# Designing a minibinder for a DUF4406 protein

The target is a DUF4406 domain-containing protein from Bacillota.

Target sequence: MNKTKYYPLVYICSPFSGDVENNVIKAQKYSRYALDKGNIPIAPHLLFPQFMSDEKERRLAMHFNYVLLGKCEEVWVFGDNISPGMAEELKIAENRNMKIKYIKEVV

Starting binder: MLSKEMYERLLDVAEEAYEDAKIELKFADDDEKEFIEQLIDLFEKFMDWLEKQIEELEEEEENQ

Computed backbone of the complex, before any changes:
Amino acid sequence: MNKTKYYPLVYICSPFSGDVENNVIKAQKYSRYALDKGNIPIAPHLLFPQFMSDEKERRLAMHFNYVLLGKCEEVWVFGDNISPGMAEELKIAENRNMKIKYIKEVV
Amino acid sequence: MLSKEMYERLLDVAEEAYEDAKIELKFADDDEKEFIEQLIDLFEKFMDWLEKQIEELEEEEENQ
């Protein structure tokens, strides 16, 4: 019996700053969407709060995210607006020739 | 919810990132060492969290 199914790692690129609580809820929906499509979602907005305080080390959080981005096969971009943080992530992904998908419809 | 297998895959990724950061520390300038040590600590916490998720799922399987 085949036990292992391959699931690509995908980076969830979505807004964080501004309405943080709402953006975290949206990141949950985006991660569910990627999971339902047969991928392992890496959503920094959901992972970071699980094991660290975020009030003082934005630079550290950003580097953590960039390391994880480099381990993903694809970047999935959600939302109509590209925030400054998202633009930085996309610049890195483009420089590495990563596959980037823009997902326009997730309710 | 991620499966046990998916968490195990993420743990492998986190371990790889952890080892990469330890190598980076060896070549770091003095003014970068503390930052890289903080990054290593963060990946250790990420691995710890992932291990806990796996352990919880294993306990569920054993109680079946």
């Amino acid at each position: 019996m085949n036990k292992t199914k391959y699931y690509p790692l995908v980076y969830i690129c979505s807004p964080f700053s501004g309405d943080v609580e709402n953006n975290v809820i949206k990141a949950q929906k985006y991660s569910r969407y990627a999971l339902d499509k047969g991928n392992i979602p890496i959503a920094p907005h959901l992972l970071f709060p699980q094991f660290m305080s975020d009030e003082k080390e934005r630079r550290l959080a950003m580097h953590f995210n960039y390391v994880l981005l480099g381990k993903c096969e694809e970047v999935w971009v959600f939302g109509d607006n590209i925030s400054p943080g998202m633009a930085e992530e996309l610049k890195i992904a483009e420089n590495r020739n990563m596959k980037i998908k823009y997902i326009k419809e997730v309710v | 919810m991620l499966s046990k297998e998916m968490y195990e895959r993420l743990l492998d990724v986190a371990e790889e990132a952890y080892e990469d950061a330890k190598i980076e520390l060896k070549f770091a300038d003095d003014d970068e060492k503390e930052f890289i040590e903080q990054l290593i600590d963060l990946f250790e916490k990420f691995m710890d969290w992932l291990e806990k998720q796996i352990e919880e799922l294993e306990e569920e399987e054993e109680n079946q």

Every structure and outcome here is a computer prediction, unconfirmed by experiment.

## The two binder helices

What happens with E5I+F35Y+F43M? E5 hydrogen-bonds to target T4, F35 lies against target R59, L60 and H63, and F43 covers target F64, V67 and L68. The variant ranks far below the starting design. Y35 gains a hydrogen bond to target H63, but I5 has no lasting partner and M43 reaches only target F64, so thinner nonpolar packing may be the cost.

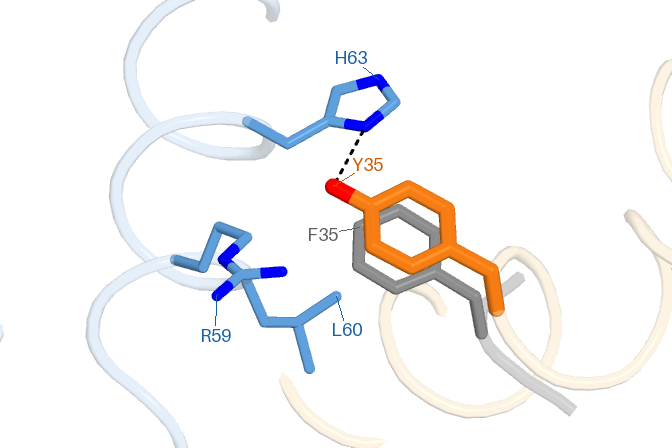
F35Y beside target R59, L60 and H63, with the old side chain gray, the new one orange and target residues blue. Dashes in these pictures mark polar contacts in a single prediction; some don't hold up in repeat predictions, and the text doesn't count them.

How about D20E+E51R+E60I? D20 forms a salt bridge with target K71, while E51 and E60 make no steady contact. This variant ranks higher and becomes the incumbent, the design on which further mutations are made. E20 keeps the bridge, positions 51 and 60 stay uninvolved, and binder R9 gains a hydrogen bond to target Y6. Glutamate's longer reach may suit the lysine, though its effect is not isolated.

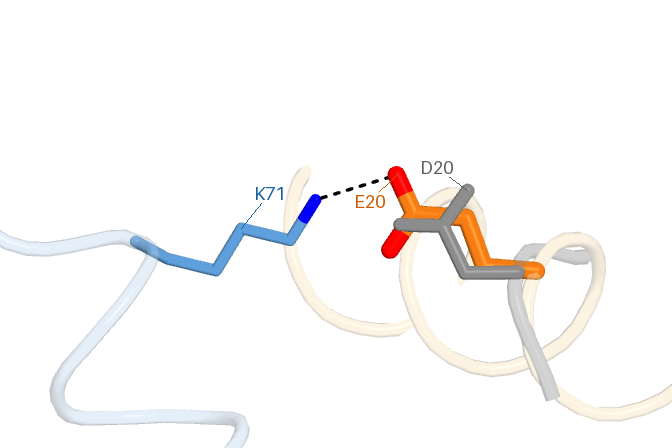
D20E with target K71.

What does L10S+E16Y+L39V do? L10 touches target I40 and I42, E16 pairs with target K71, and L39 meets target L60, H63 and F64. The predicted loss is large, and no reliable binding pose emerges. Shrinking both leucines while removing a salt bridge probably strips support from both helices.

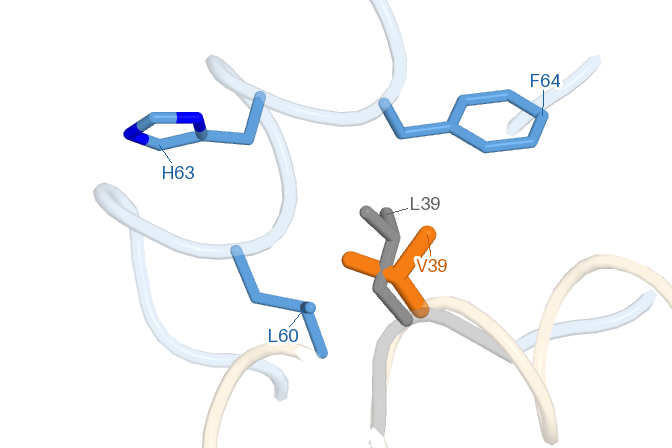
L39V overlaid on the incumbent's pose, near target L60, H63 and F64.

Where does L2E+R9Y+F35V+F46N land? L2 touches target L35 and P41, R9 hydrogen-bonds to target Y6 and the Y7 backbone, and F35 rests on target R59, L60 and H63. F46 sits among target L47, F51, F64 and L68. The variant scores far below the incumbent, with its placement uncertain. A small polar asparagine seems ill suited to that oily cluster, though the other mutations may contribute.

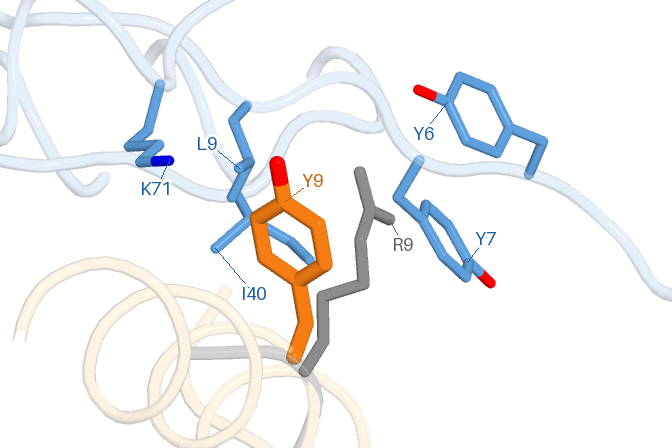
R9Y overlaid on the incumbent's pose, near target Y6, Y7, L9 and I40.

## The surface around target F51 and F64

What follows from M1E+Q38F+F46I+W49D? M1 grazes target R32 and L35, Q38 touches target L60, F46 occupies the nonpolar cluster, and W49 lies on target L47, Q50 and F51. The modelled interaction gets much weaker and has no dependable geometry. Losing the neighboring rings at 46 and 49 probably uncovers target F51, and aspartate offers it only a charge.

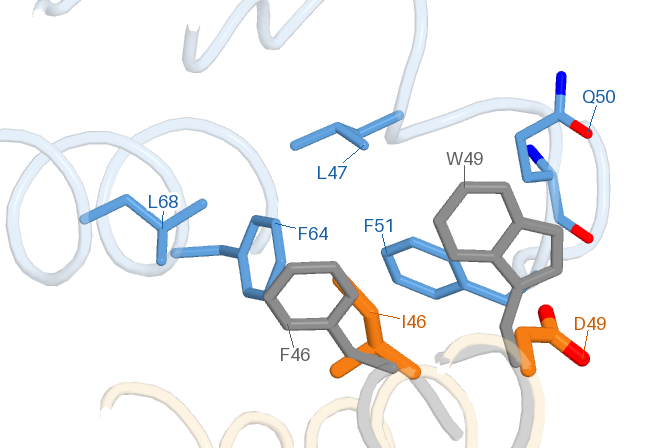
F46I+W49D overlaid on the incumbent's pose, near target L47, Q50, F51, F64 and L68.

And L39T+F43V+K45Y? L39 and F43 both press on target F64, and K45 leans on target F51. The variant ranks far lower, without a convincing pose. Threonine and valine are short and branch close to the backbone, so they may both leave gaps and weaken the helix.

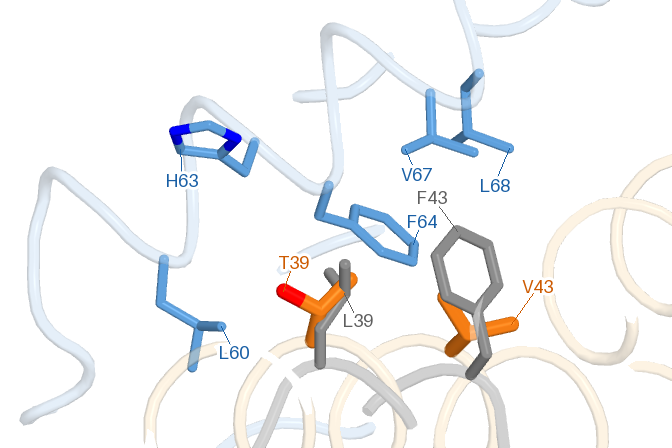
L39T+F43V overlaid on the incumbent's pose, near target L60, H63, F64, V67 and L68.

## The target's N-terminal segment and the L60 patch

What comes of R9Y+D29E+R51E? Besides its hydrogen bonds, R9 packs against target Y6, L9 and I40; D29 and R51 have no regular partners. The ranking is about unchanged, so the incumbent stays. Y9 gives up the hydrogen bonds but lies against target Y6, Y7, L9 and I40, suggesting that ring packing can substitute. R9Y alone is therefore unlikely to explain the earlier loss that included it.

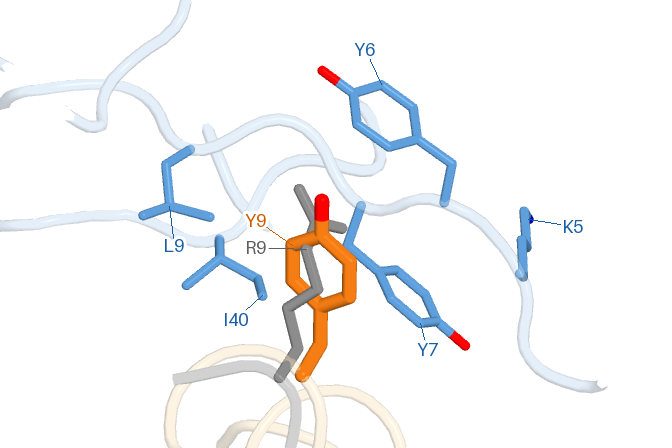
R9Y among target K5, Y6, Y7, L9 and I40.

How does M1E+F35Y+Q38R fare? M1 only brushes target R32 and L35, while F35 and Q38 share target L60. It scores below the incumbent. Yet Y35 hydrogen-bonds to target H63, R38 forms a salt bridge with target E57, and E1 still brushes the same residues. These contacts do not explain the loss, although both variants carrying F35Y have ranked lower.

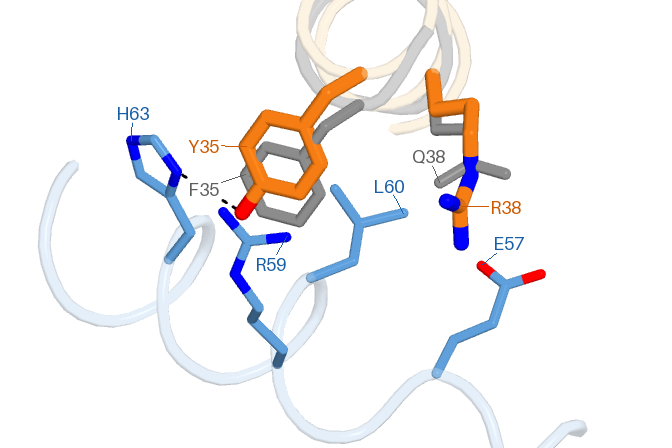
F35Y+Q38R beside target E57, R59, L60 and H63.

## The nonpolar center and target K71

What is the effect of M6A+L10N+F46A? M6 touches target Y7, L35 and I40, L10 lies by target I42, and F46 nestles between target F51 and F64. The result is a large predicted loss, with no settled pose. Alanine cannot fill the space of methionine or phenylalanine, and asparagine brings polarity to a greasy surface, so packing probably suffers on both helices.

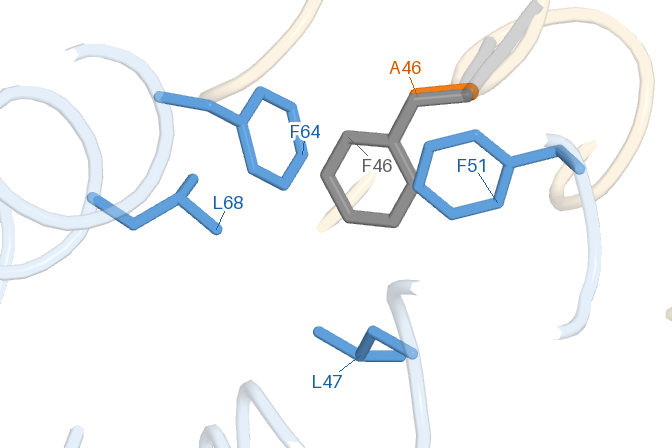
F46A overlaid on the incumbent's pose, near target L47, F51, F64 and L68.

Now, what of L10W+E16W+L42K+F43L? L10 sits by target I42, E16 bridges to target K71, L42 contacts target F51, M52, L60 and F64, and F43 covers target F64, V67 and L68. The variant ranks far lower and cannot be placed reliably. Lysine at 42 would bury a charge among nonpolar residues, while the tryptophans may crowd the first helix's contacts.

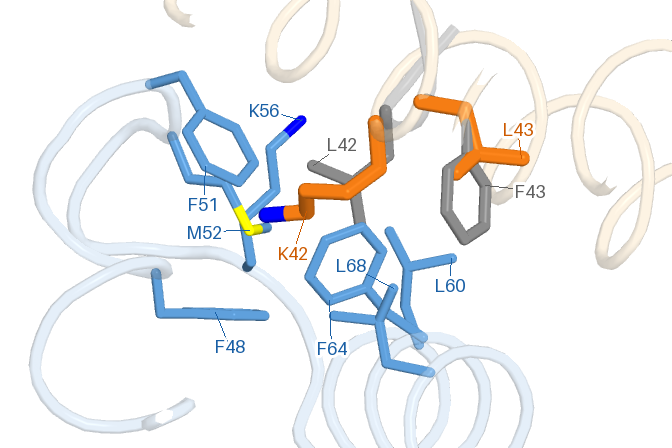
L42K+F43L overlaid on the incumbent's pose, near target F51, M52, L60, F64 and L68.

Which way does M1L+R9M+A17K+F46W go? M1 skims target R32 and L35, R9 engages target Y6 and Y7, A17 just reaches target V67 and K71, and F46 fills its cluster. The modelled interaction becomes far weaker, and the pose is uncertain. K17 could repel target K71, and tryptophan may be too large at 46. Smaller and larger replacements there have all accompanied losses, hinting at a close fit.

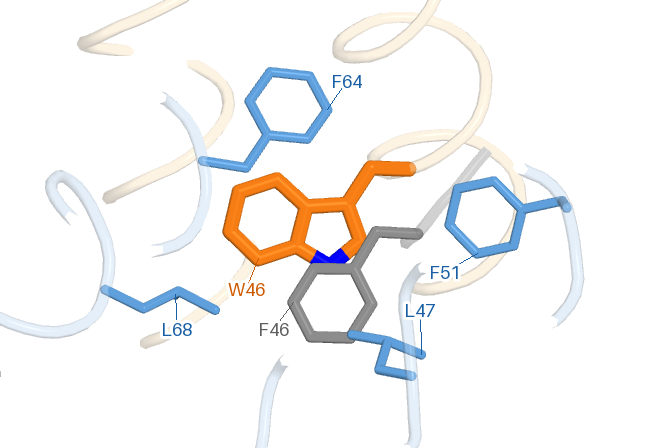
F46W among target L47, F51, F64 and L68.

What about R9M+E20Y+K45Y? R9 hydrogen-bonds to target Y6 and Y7, E20 pairs with target K71, and K45 touches target F51. This scores far below the incumbent, with no trustworthy pose. Y20 cannot form the salt bridge, and M9 offers neither arginine's hydrogen bonds nor a ring. Either could matter, as could K45Y, which also appeared in an earlier loss.

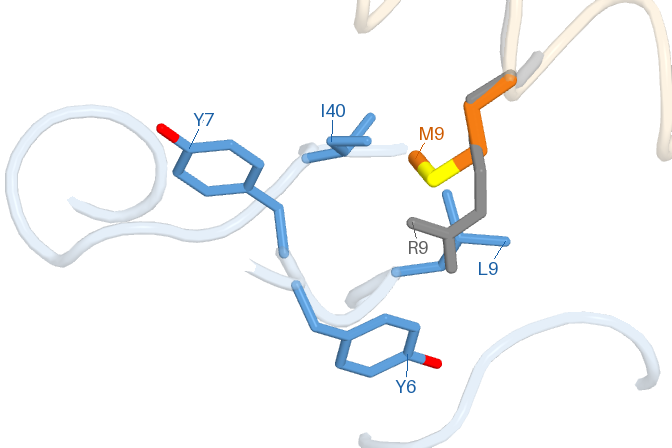
R9M overlaid on the incumbent's pose, near target Y6, Y7, L9 and I40.

Where does L2S+L10E+F35L+L39Y leave us? L2 touches target L35 and P41, L10 lies by target I42, and F35 and L39 together cover target L60 and H63. The predicted loss is large, and the binder finds no clear position. Glutamate at 10 would face a nonpolar surface, and tyrosine may overfill the space at 39.

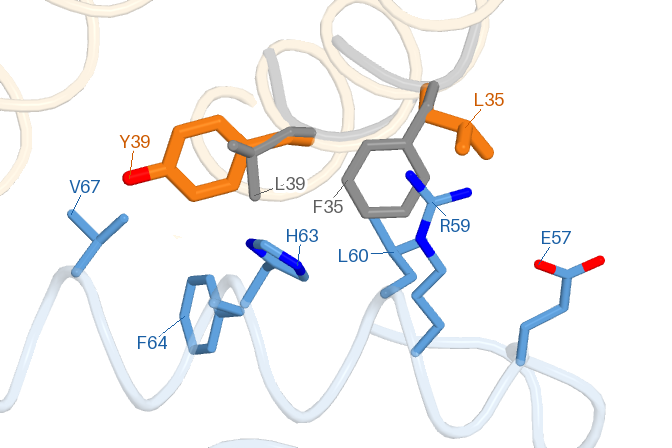
L39Y+F35L overlaid on the incumbent's pose, near target R59, L60, H63 and F64.

## The rim of the interface

How does L2M+R9H+F27H+E44S compare? L2 contacts target L35 and P41, R9 sits against target Y6, L9 and I40, and F27 and E44 make no lasting contact. It ranks roughly level, and the incumbent is retained. M2 still touches target L35, while H9 preserves the packing and the hydrogen bond to the target's Y7 backbone. A ring again appears acceptable at 9.

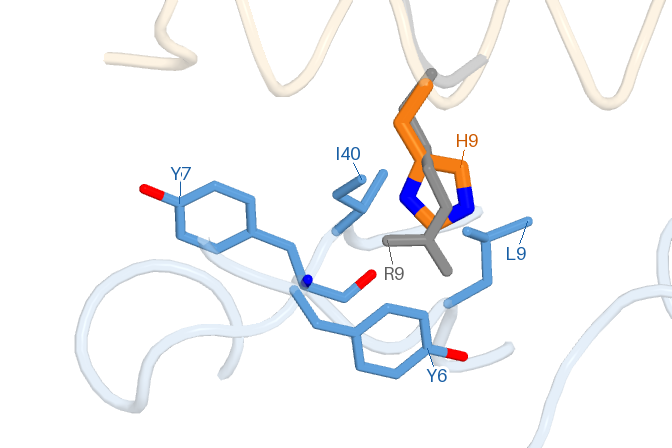
R9H among target Y6, Y7, L9 and I40.

What happens with E5D+D30G+K45S+L50I? Of these residues, only K45 steadily touches the target in the incumbent, at F51. The variant scores above the incumbent and replaces it. D5 and R9 now pack against target Y7, and binder V13 reaches target L9, while S45 only grazes target F51. The first helix may sit better, and glycine may ease the binder's loop, but the credit cannot be assigned.

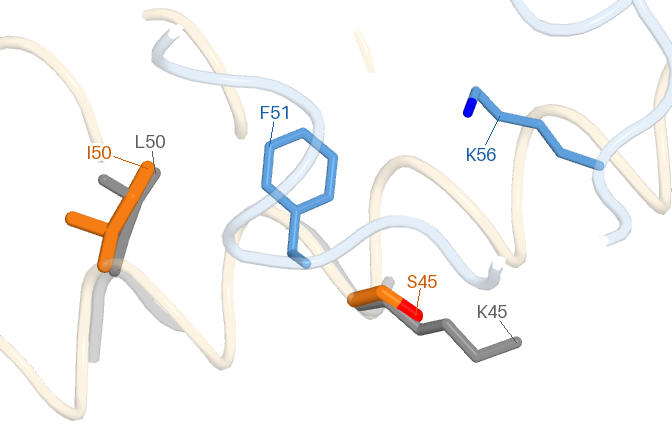
K45S+L50I near target F51 and K56.

And what does R9Y+I36Y+Q38R bring? R9 touches target Y6, Y7 and I40, I36 has no steady partner, and Q38 rests on target L60. It brings a predicted gain, and all three mutations are kept. Y9 adds packing against target L9, Y36 brushes target H63, and R38 bridges to target E57 while still touching L60. R9Y appeared earlier in a level variant and Q38R in a lower one with the same bridge, so their value may depend on the accompanying changes.

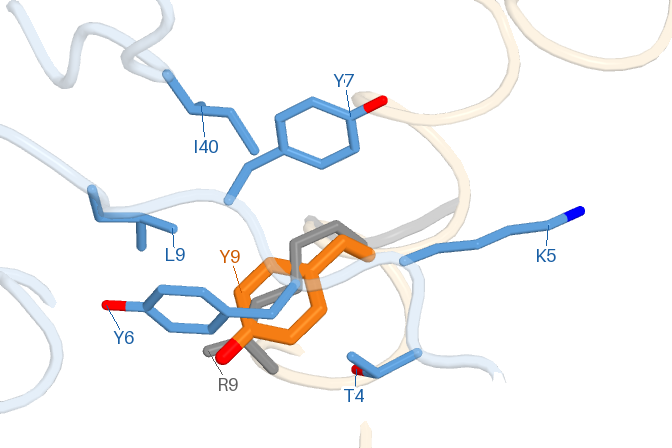
R9Y among target T4, K5, Y6, Y7, L9 and I40.

## The whole interface

This last variant is the best overall. It ranks far above the start and has a confidently predicted interface, carrying E5D+R9Y+D20E+D30G+I36Y+Q38R+K45S+L50I+E51R+E60I.

Final binder: MLSKDMYEYLLDVAEEAYEEAKIELKFADGDEKEFYERLIDLFESFMDWIRKQIEELEEIEENQ

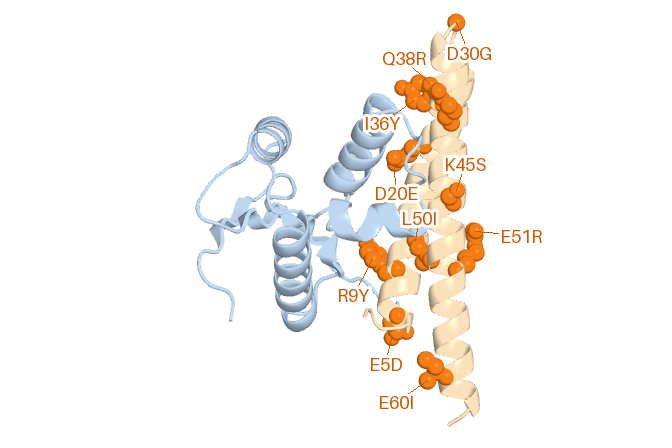
The final complex, with the target pale blue, the binder pale orange and side chains that differ from the start as orange spheres.

What does this target want? Since mutations always came in groups, preferences at single positions are inferences. The predictions favor a well-fitted nonpolar face on the second helix: binder F35, L39, L42, F43, F46 and W49, covering target L47, F51, L60, H63, F64, V67 and L68. On the first helix, they favor nonpolar M6 and L10 against target I40, with V13 by target L9. Position 9 accepts arginine, histidine or tyrosine beside target Y6 and Y7.

Around this center, the favored design matches charges: binder E16 and E20 with target K71, D5 with target K5, E32 with target R59, and R38 with target E57. A small serine suffices at 45.

The predictions argue against shrinking, enlarging or charging the central nonpolar residues, and against trading the acids at 16 and 20 for aromatics. Every variant that altered binder position 10, 35, 39, 43 or 46 ranked lower, even those that gained a hydrogen bond. The gains came from keeping that center and adjusting its surroundings.